Side-chain replacements in a minibinder against a Bacillales dTTP/UTP pyrophosphatase

This site on the dTTP/UTP pyrophosphatase from Bacillales asks a binder to cover a few nonpolar side chains scattered among charged ones, across a helix, two strands and nearby loops. Displacing water from such a surface is costly unless the buried polar groups find new partners. The structures and binding effects described here, however reasonable they seem, are computed rather than measured.

Target sequence: MTKHLILASSSPRRQELLHQVKIPFTIRKPNVDESQVKTTDPFEKVKQLAIRKGHNLQLENKDEVLLSSDTVVSYKKDIFEKPKNKEEAYQMISTLSGNIHEVFTAVMIRSSDDEFIFVESTNVEFWPLREEEINWYISTNEPYDKAGAYGIQQTGAMFVKQVIGDYYNVVGLPISRVVRELRRFSVYPEA

Starting binder, with 65 residues and two helices: MRYRFETEEERELFYELRRQWRELSERLDEALAEGDPEGYEEVFEELLEILDKYNALKEKYGYAV

Modelled complex:
Amino acid sequence: MTKHLILASSSPRRQELLHQVKIPFTIRKPNVDESQVKTTDPFEKVKQLAIRKGHNLQLENKDEVLLSSDTVVSYKKDIFEKPKNKEEAYQMISTLSGNIHEVFTAVMIRSSDDEFIFVESTNVEFWPLREEEINWYISTNEPYDKAGAYGIQQTGAMFVKQVIGDYYNVVGLPISRVVRELRRFSVYPEA
Amino acid sequence: MRYRFETEEERELFYELRRQWRELSERLDEALAEGDPEGYEEVFEELLEILDKYNALKEKYGYAV
Repeated sequence: MTKHLILASSSPRRQELLHQVKIPFTIRKPNVDESQVKTTDPFEKVKQLAIRKGHNLQLENKDEVLLSSDTVVSYKKDIFEKPKNKEEAYQMISTLSGNIHEVFTAVMIRSSDDEFIFVESTNVEFWPLREEEINWYISTNEPYDKAGAYGIQQTGAMFVKQVIGDYYNVVGLPISRVVRELRRFSVYPEA
Repeated sequence: MRYRFETEEERELFYELRRQWRELSERLDEALAEGDPEGYEEVFEELLEILDKYNALKEKYGYAV
């Protein structure tokens, strides 16, 4: 019996990814105080944030399945948040330039009968970047609403030399694994 | 959904963890509905510990195809 997916996220990118695989859903936005997560480990932090988001909402009936998620950008165990200004954006992108960084996305799936959490890791390598490339990018509006000061889908795509792992994980949801895990919760694509 | 455990002790642990998860999940929902943030946080800390163990067994043993 097919259950109804509730996406516990307002992220446009996660919505687009679920649309791409034709899984129907409705949205409920959680209200989580992220400062309550004390760990500084990127893997553990993203996991705990996803679980908190999923448990900030209640299932309204037995036919509902909640999916919550969180994504962090990490370099040498430091978490890269959204830059507050051009100077921070420059420093973040300069630090990632010519280096491999990690993107972690945690996914929590919960029904009245079960709950499952996983964390997907993807490595992203940047080309060595010139100052003028960085200065051009941080003068756009793209960095300031994105962890790590860049987005892989828009003009930030030009920084990326290679992706080792799931590309969609970097976008915001490791969609192929999500589809497989959702089967265990009786949630399926529709034709 | 079936899991293939290596020992009887692991099988018993799995079903006990599932029972604990269900109880804690219900208590979290109650604390949220009542607007009890201190109660919520106490139960949430227990839930994190249980979920770590519960999910580890699920990942290790999976379900039988």

Each mutant is made from and compared with the baseline, the best design so far. Target residues are labelled as such, and all others belong to the binder.

The first mutant combines Y3R and S25E, at positions that graze target Asp114 and His55, respectively. The predicted loss is large, and no reliable pose emerges. Glu25 may be repelled by target Glu115, though its effect cannot be separated from that of Arg3.

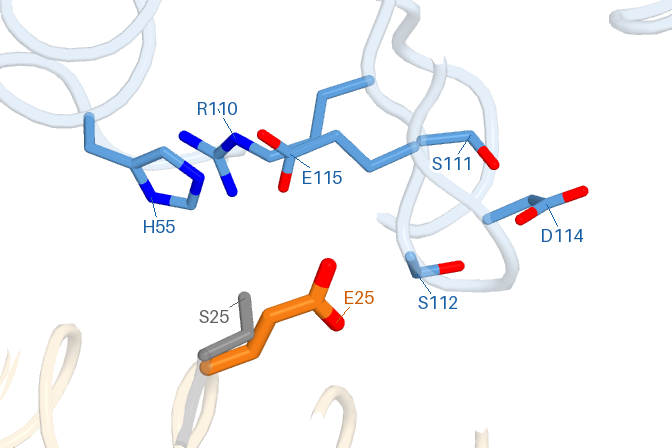
S25E overlaid on the baseline pose near target His55, Arg110 and Glu115, with the old side chain gray, the new one orange and target residues blue. The close-ups each come from a single predicted structure, whose polar contacts are dashed; the discussion ignores those that don't recur across predictions.

R2N changes a loop residue without a steady partner, and Y40W a second-helix tyrosine that hydrogen-bonds to the backbone of target His55. The pair is computed to be favorable and joins the baseline. Trp40 keeps that bond and lies against target Arg52 and His55, suggesting that its broader ring adds useful packing.

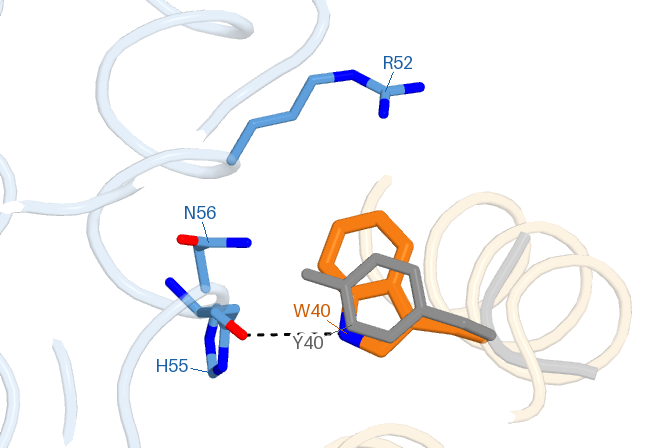
Y40W beside target Arg52, His55 and Asn56.

Y54M, K58R and A64L come next. Tyr54 hydrogen-bonds to target Asp114, Lys58 engages target Asp114, Phe116 and the Glu115 backbone, and Ala64 has no steady contact. The modelled interaction gets stronger, and all three are carried forward. Arg58 keeps the lysine's partners, Met54 touches only lightly, and Leu64 stays free. Tyr3 now bonds to target Asp114 and Trp21 reaches target Arg110 and Ser112, although Asn55 and Glu59 leave target Phe116. Better seating around the acidic turn may be responsible.

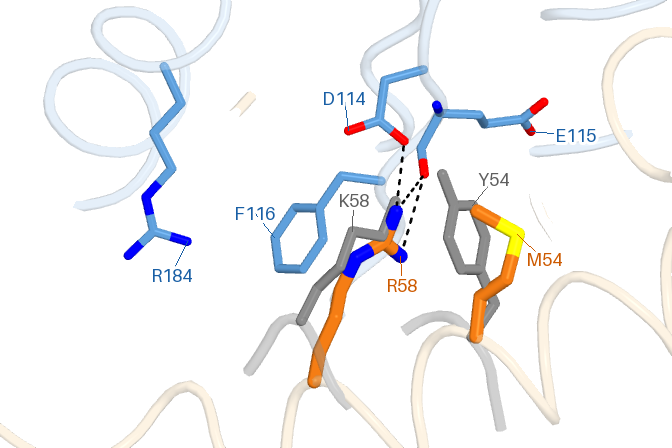
K58R and Y54M near target Asp114, Glu115 and Phe116.

E41A, L48I and L51E alter a salt bridge to target Arg52 and two leucines resting on target Ile51. The calculation strongly disfavors them and yields no dependable complex. Likely causes are the missing bridge and a new carboxylate beside target Ile51 and Glu115.

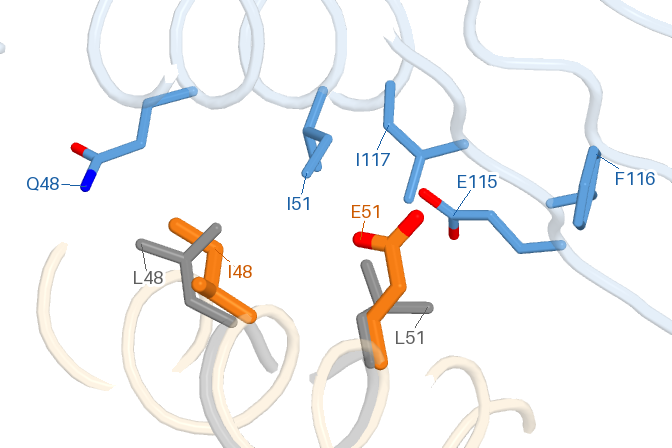
L51E and L48I overlaid on the baseline pose near target Gln48, Ile51 and Glu115.

R18L, R22I and M54F replace Arg22, which pairs with target Asp113, and two residues that skim target Asp114. They are expected to hurt greatly, leaving the binder's placement uncertain. Removing two positive charges beside an acidic stretch plausibly contributes.

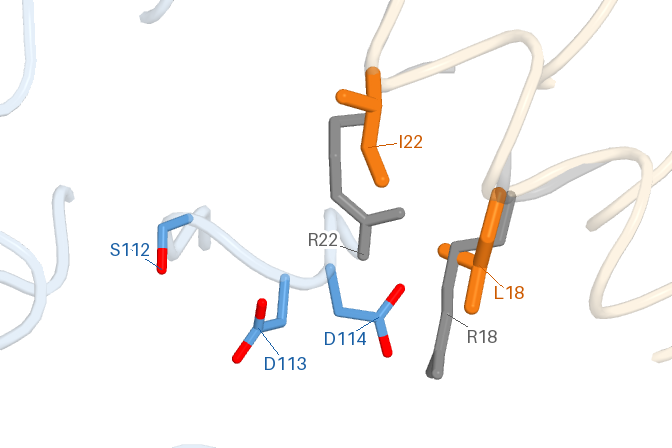
R18L and R22I overlaid on the baseline pose near target Asp113 and Asp114.

Y3R, L32Q and L48H affect a hydrogen bond to target Asp114, packing on target Asn56, and packing on target Gln48 and Ile51, respectively. A large predicted loss follows. Arg3 finds no steady partner, while Gln32 bonds to the backbone of target Asn56 and His48 to target Glu44. These polar contacts apparently cannot repay what is given up.

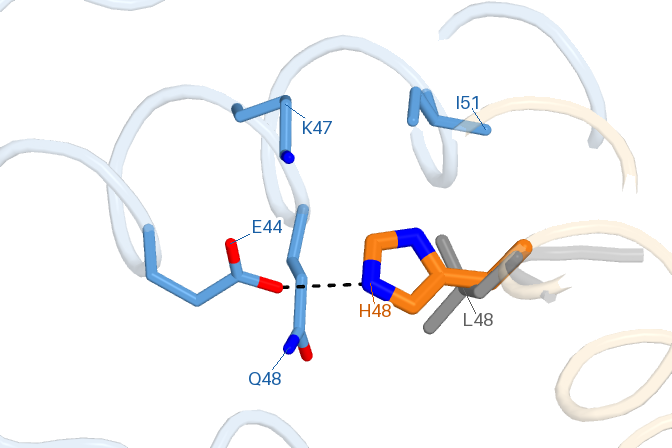
L48H among target Glu44, Gln48 and Ile51.

L28V, F44S and L48K change Leu28, which lies on target His55, and two residues covering target Ile51. The set is computed to be highly unfavorable, with no settled pose. Smaller or charged side chains probably dismantle the nonpolar face.

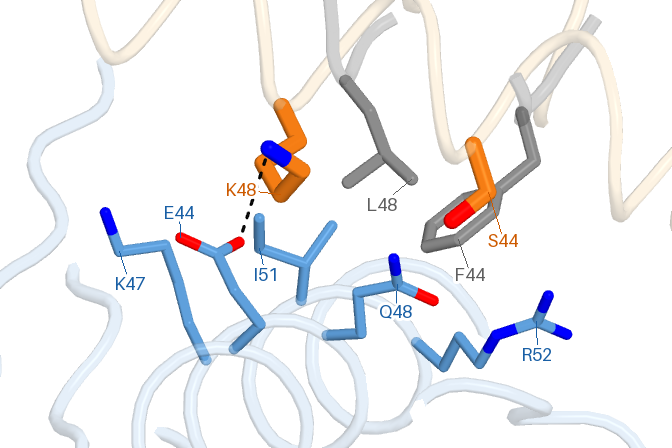
L48K and F44S near target Gln48, Ile51 and Arg52.

E41D shortens the partner of target Arg52, while V65F enlarges the uncommitted terminal residue. The modelled interaction gets weaker. Asp41 retains the salt bridge and Phe65 brushes target Arg184, but Leu48 leaves target Ile51. The shorter acid might pull the helix out of position.

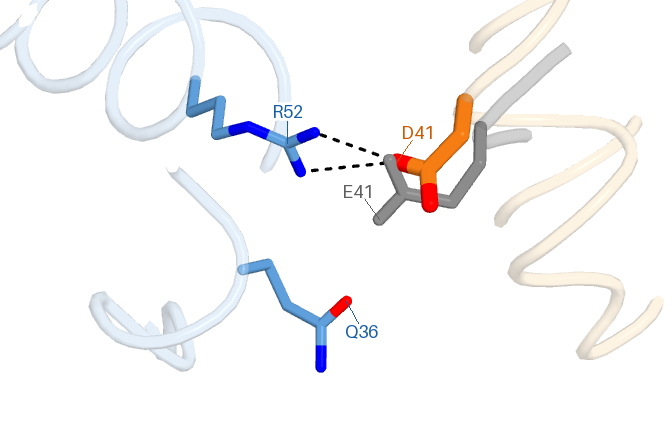
E41D with target Gln36 and Arg52.

M1Q and W21R replace a methionine that grazes target Asp114 and a first-helix tryptophan spread over target Arg110 and Ser112 through Glu115. Predicted binding is essentially unchanged, so the baseline stays. Arg21 forms a salt bridge with target Glu115 and bonds to the backbone of target Ser112, perhaps offsetting the lost ring.

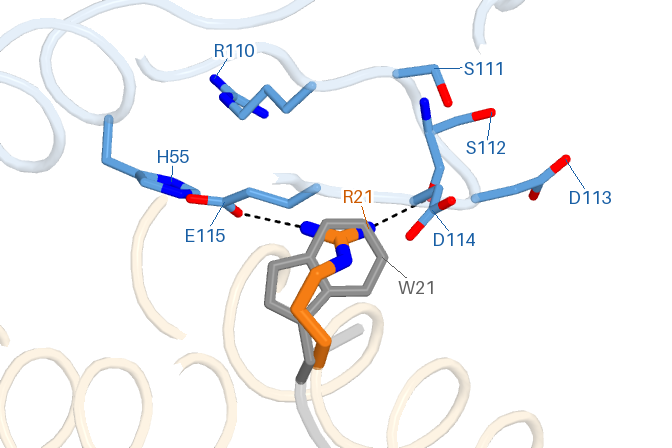
W21R against target Ser112, Asp114 and Glu115.

S25D, L47I and M54L involve Ser25 and Leu47, which touch target His55 lightly and closely, respectively, and Met54, which skims target Asp114 and Glu115. The mutant is strongly disfavored by the calculation. Asp25 gains a salt bridge to target Arg110 and Ile47 keeps its contact, but hydrogen bonds from Trp21 to target Glu115 and from Asp29 to target Gln58 disappear. The new acid may disturb its neighbors.

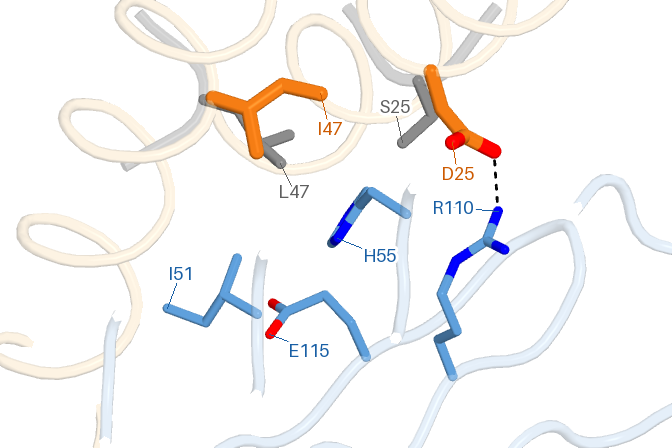
L47I and S25D near target His55, Arg110 and Glu115.

L28F, E41D and L51A change residues contacting target His55, Arg52 and Ile51, respectively. The predicted loss is severe, and no pose can be trusted. Crowding at position 28 and a cavity at 51 are possible reasons.

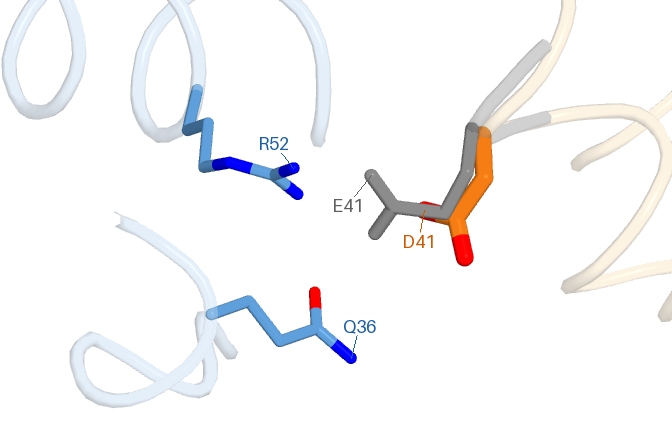
E41D near target Gln36 and Arg52.

M1Q and W21R return with W40F, which shrinks the ring lying on target Arg52 and His55. This combination is expected to hurt. Phe40 scarcely reaches either residue. Because the other two replacements were neutral together, the loss points to the smaller ring.

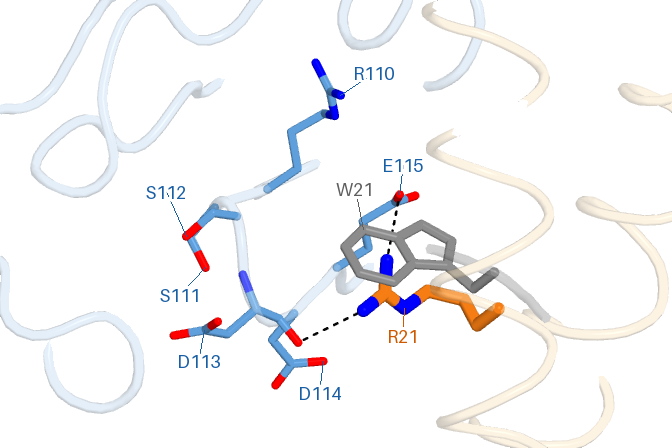
W21R beside target Asp113, Asp114 and Glu115.

E6S, at a loop position without steady contact, accompanies W21R at the target's acidic turn. The computed effect is neutral, and neither is kept. Arg21 again pairs with target Glu115, supporting the idea that charge pairing can stand in for aromatic packing here.

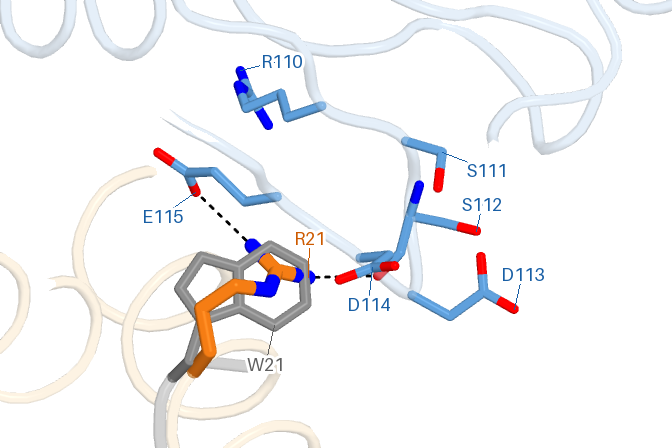
W21R near target Ser112 and Glu115.

D29V, F44V and L48Y alter the partner of target Gln58 and two residues on target Ile51. The modelled interaction gets much weaker, with no clear docking arrangement. Valine may be too short at position 44 and tyrosine too bulky at 48.

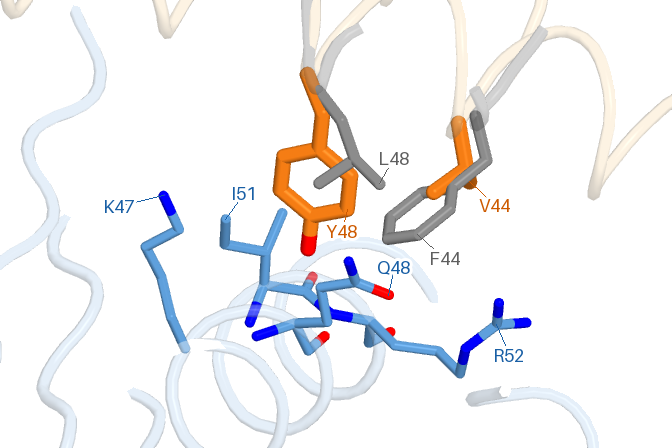
L48Y and F44V overlaid on the baseline pose near target Gln48, Ile51 and Arg52.

M1Q and A33G change residues that just reach target Asp114 and Gln58, respectively. The calculation shows no real preference, and the baseline stands. Gln1 brushes target Arg184 and Gly33 has no steady contact, consistent with both being peripheral.

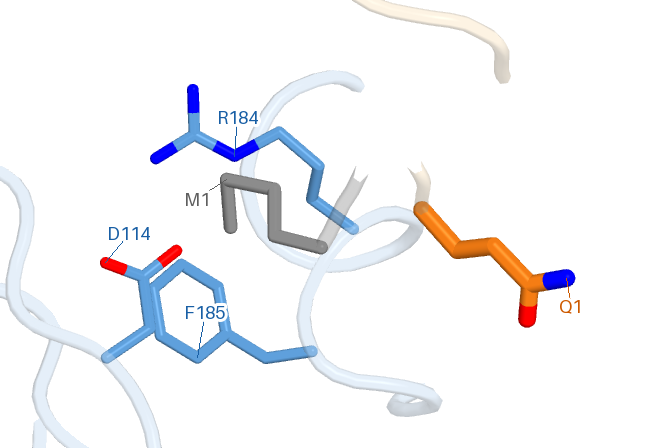
M1Q near target Asp114, Arg184 and Phe185.

M1K, R22T and M54Y replace the salt-bridge partner of target Asp113 and two residues lightly touching target Asp114. The result is a large predicted loss without a credible pose. Tyr54 was accommodated in the starting design and position 1 appears tolerant, so suspicion falls on the removal of Arg22.

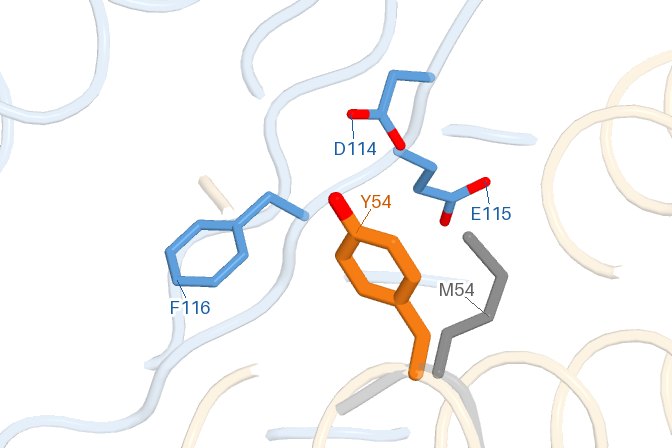
M54Y overlaid on the baseline pose near target Asp114, Glu115 and Phe116.

L28Q, D29S and F44Y change contacts with target His55, Gln58, and Ile51 and Arg52, respectively. They are computed to be very unfavorable, and the binding mode is unresolved. Burying polar groups at positions 28 and 44 is a likely cost.

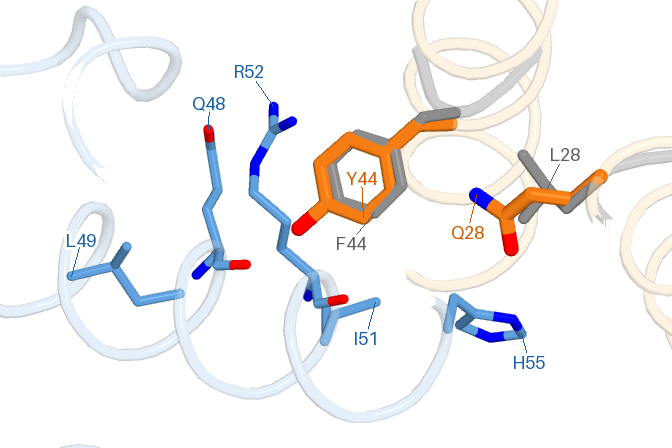
F44Y and L28Q overlaid on the baseline pose near target Ile51, Arg52 and His55.

M1Q, R4D and L24I involve one faint contact, between Met1 and target Asp114. Predicted binding holds about level, and none is adopted. The new residues make no steady contacts, which probably explains the indifference despite small packing shifts elsewhere.

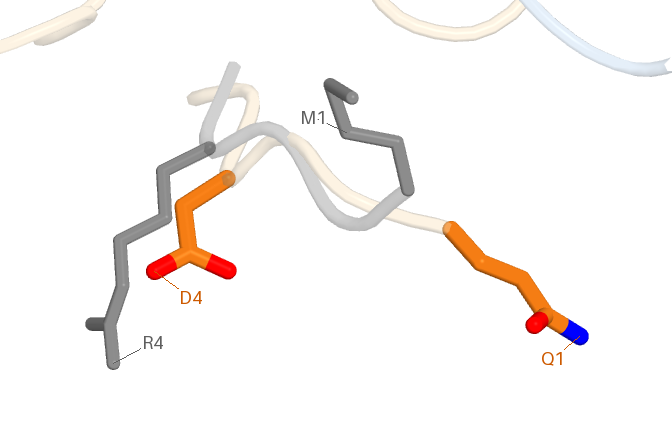
M1Q and R4D, with the baseline overlaid on the mutant's pose and no target residue close enough to draw.

The best design overall carries R2N, Y40W, Y54M, K58R and A64L, has a confidently modelled interface, and is predicted to bind better than the start.

Final sequence: MNYRFETEEERELFYELRRQWRELSERLDEALAEGDPEGWEEVFEELLEILDKMNALREKYGYLV

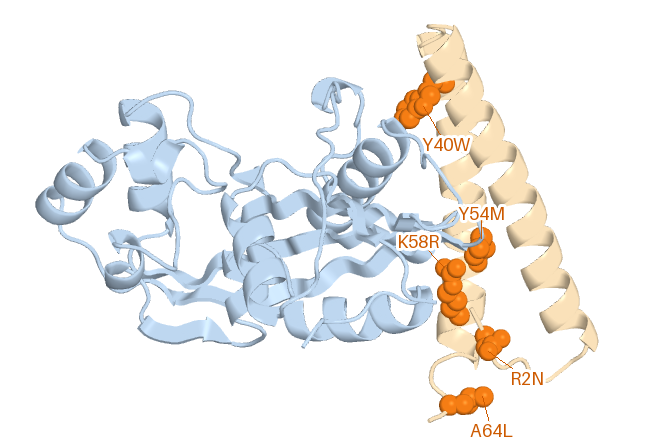
The final complex, with the target pale blue, the binder pale orange and side chains that differ from the start as orange spheres.

The predictions favor a nonpolar face of Leu28, Phe44, Leu47, Leu48 and Leu51 over target Ile51 and His55, extended by a large ring at position 40, where tryptophan is preferred to phenylalanine. Around it they favor complementary charges: Arg22 and Arg58 for target Asp113 and Asp114, and Glu41 for target Arg52. Tyr3 supplies a further hydrogen bond, and position 21 accepts tryptophan or arginine against target Glu115.

Most replacements came in groups, so the warnings are less certain for individual positions. The predictions disfavor making the nonpolar face polar or markedly reshaping it, placing an acid at position 25, and removing Arg22 or Tyr3. New hydrogen bonds and salt bridges are not expected to help when they come at the expense of established contacts.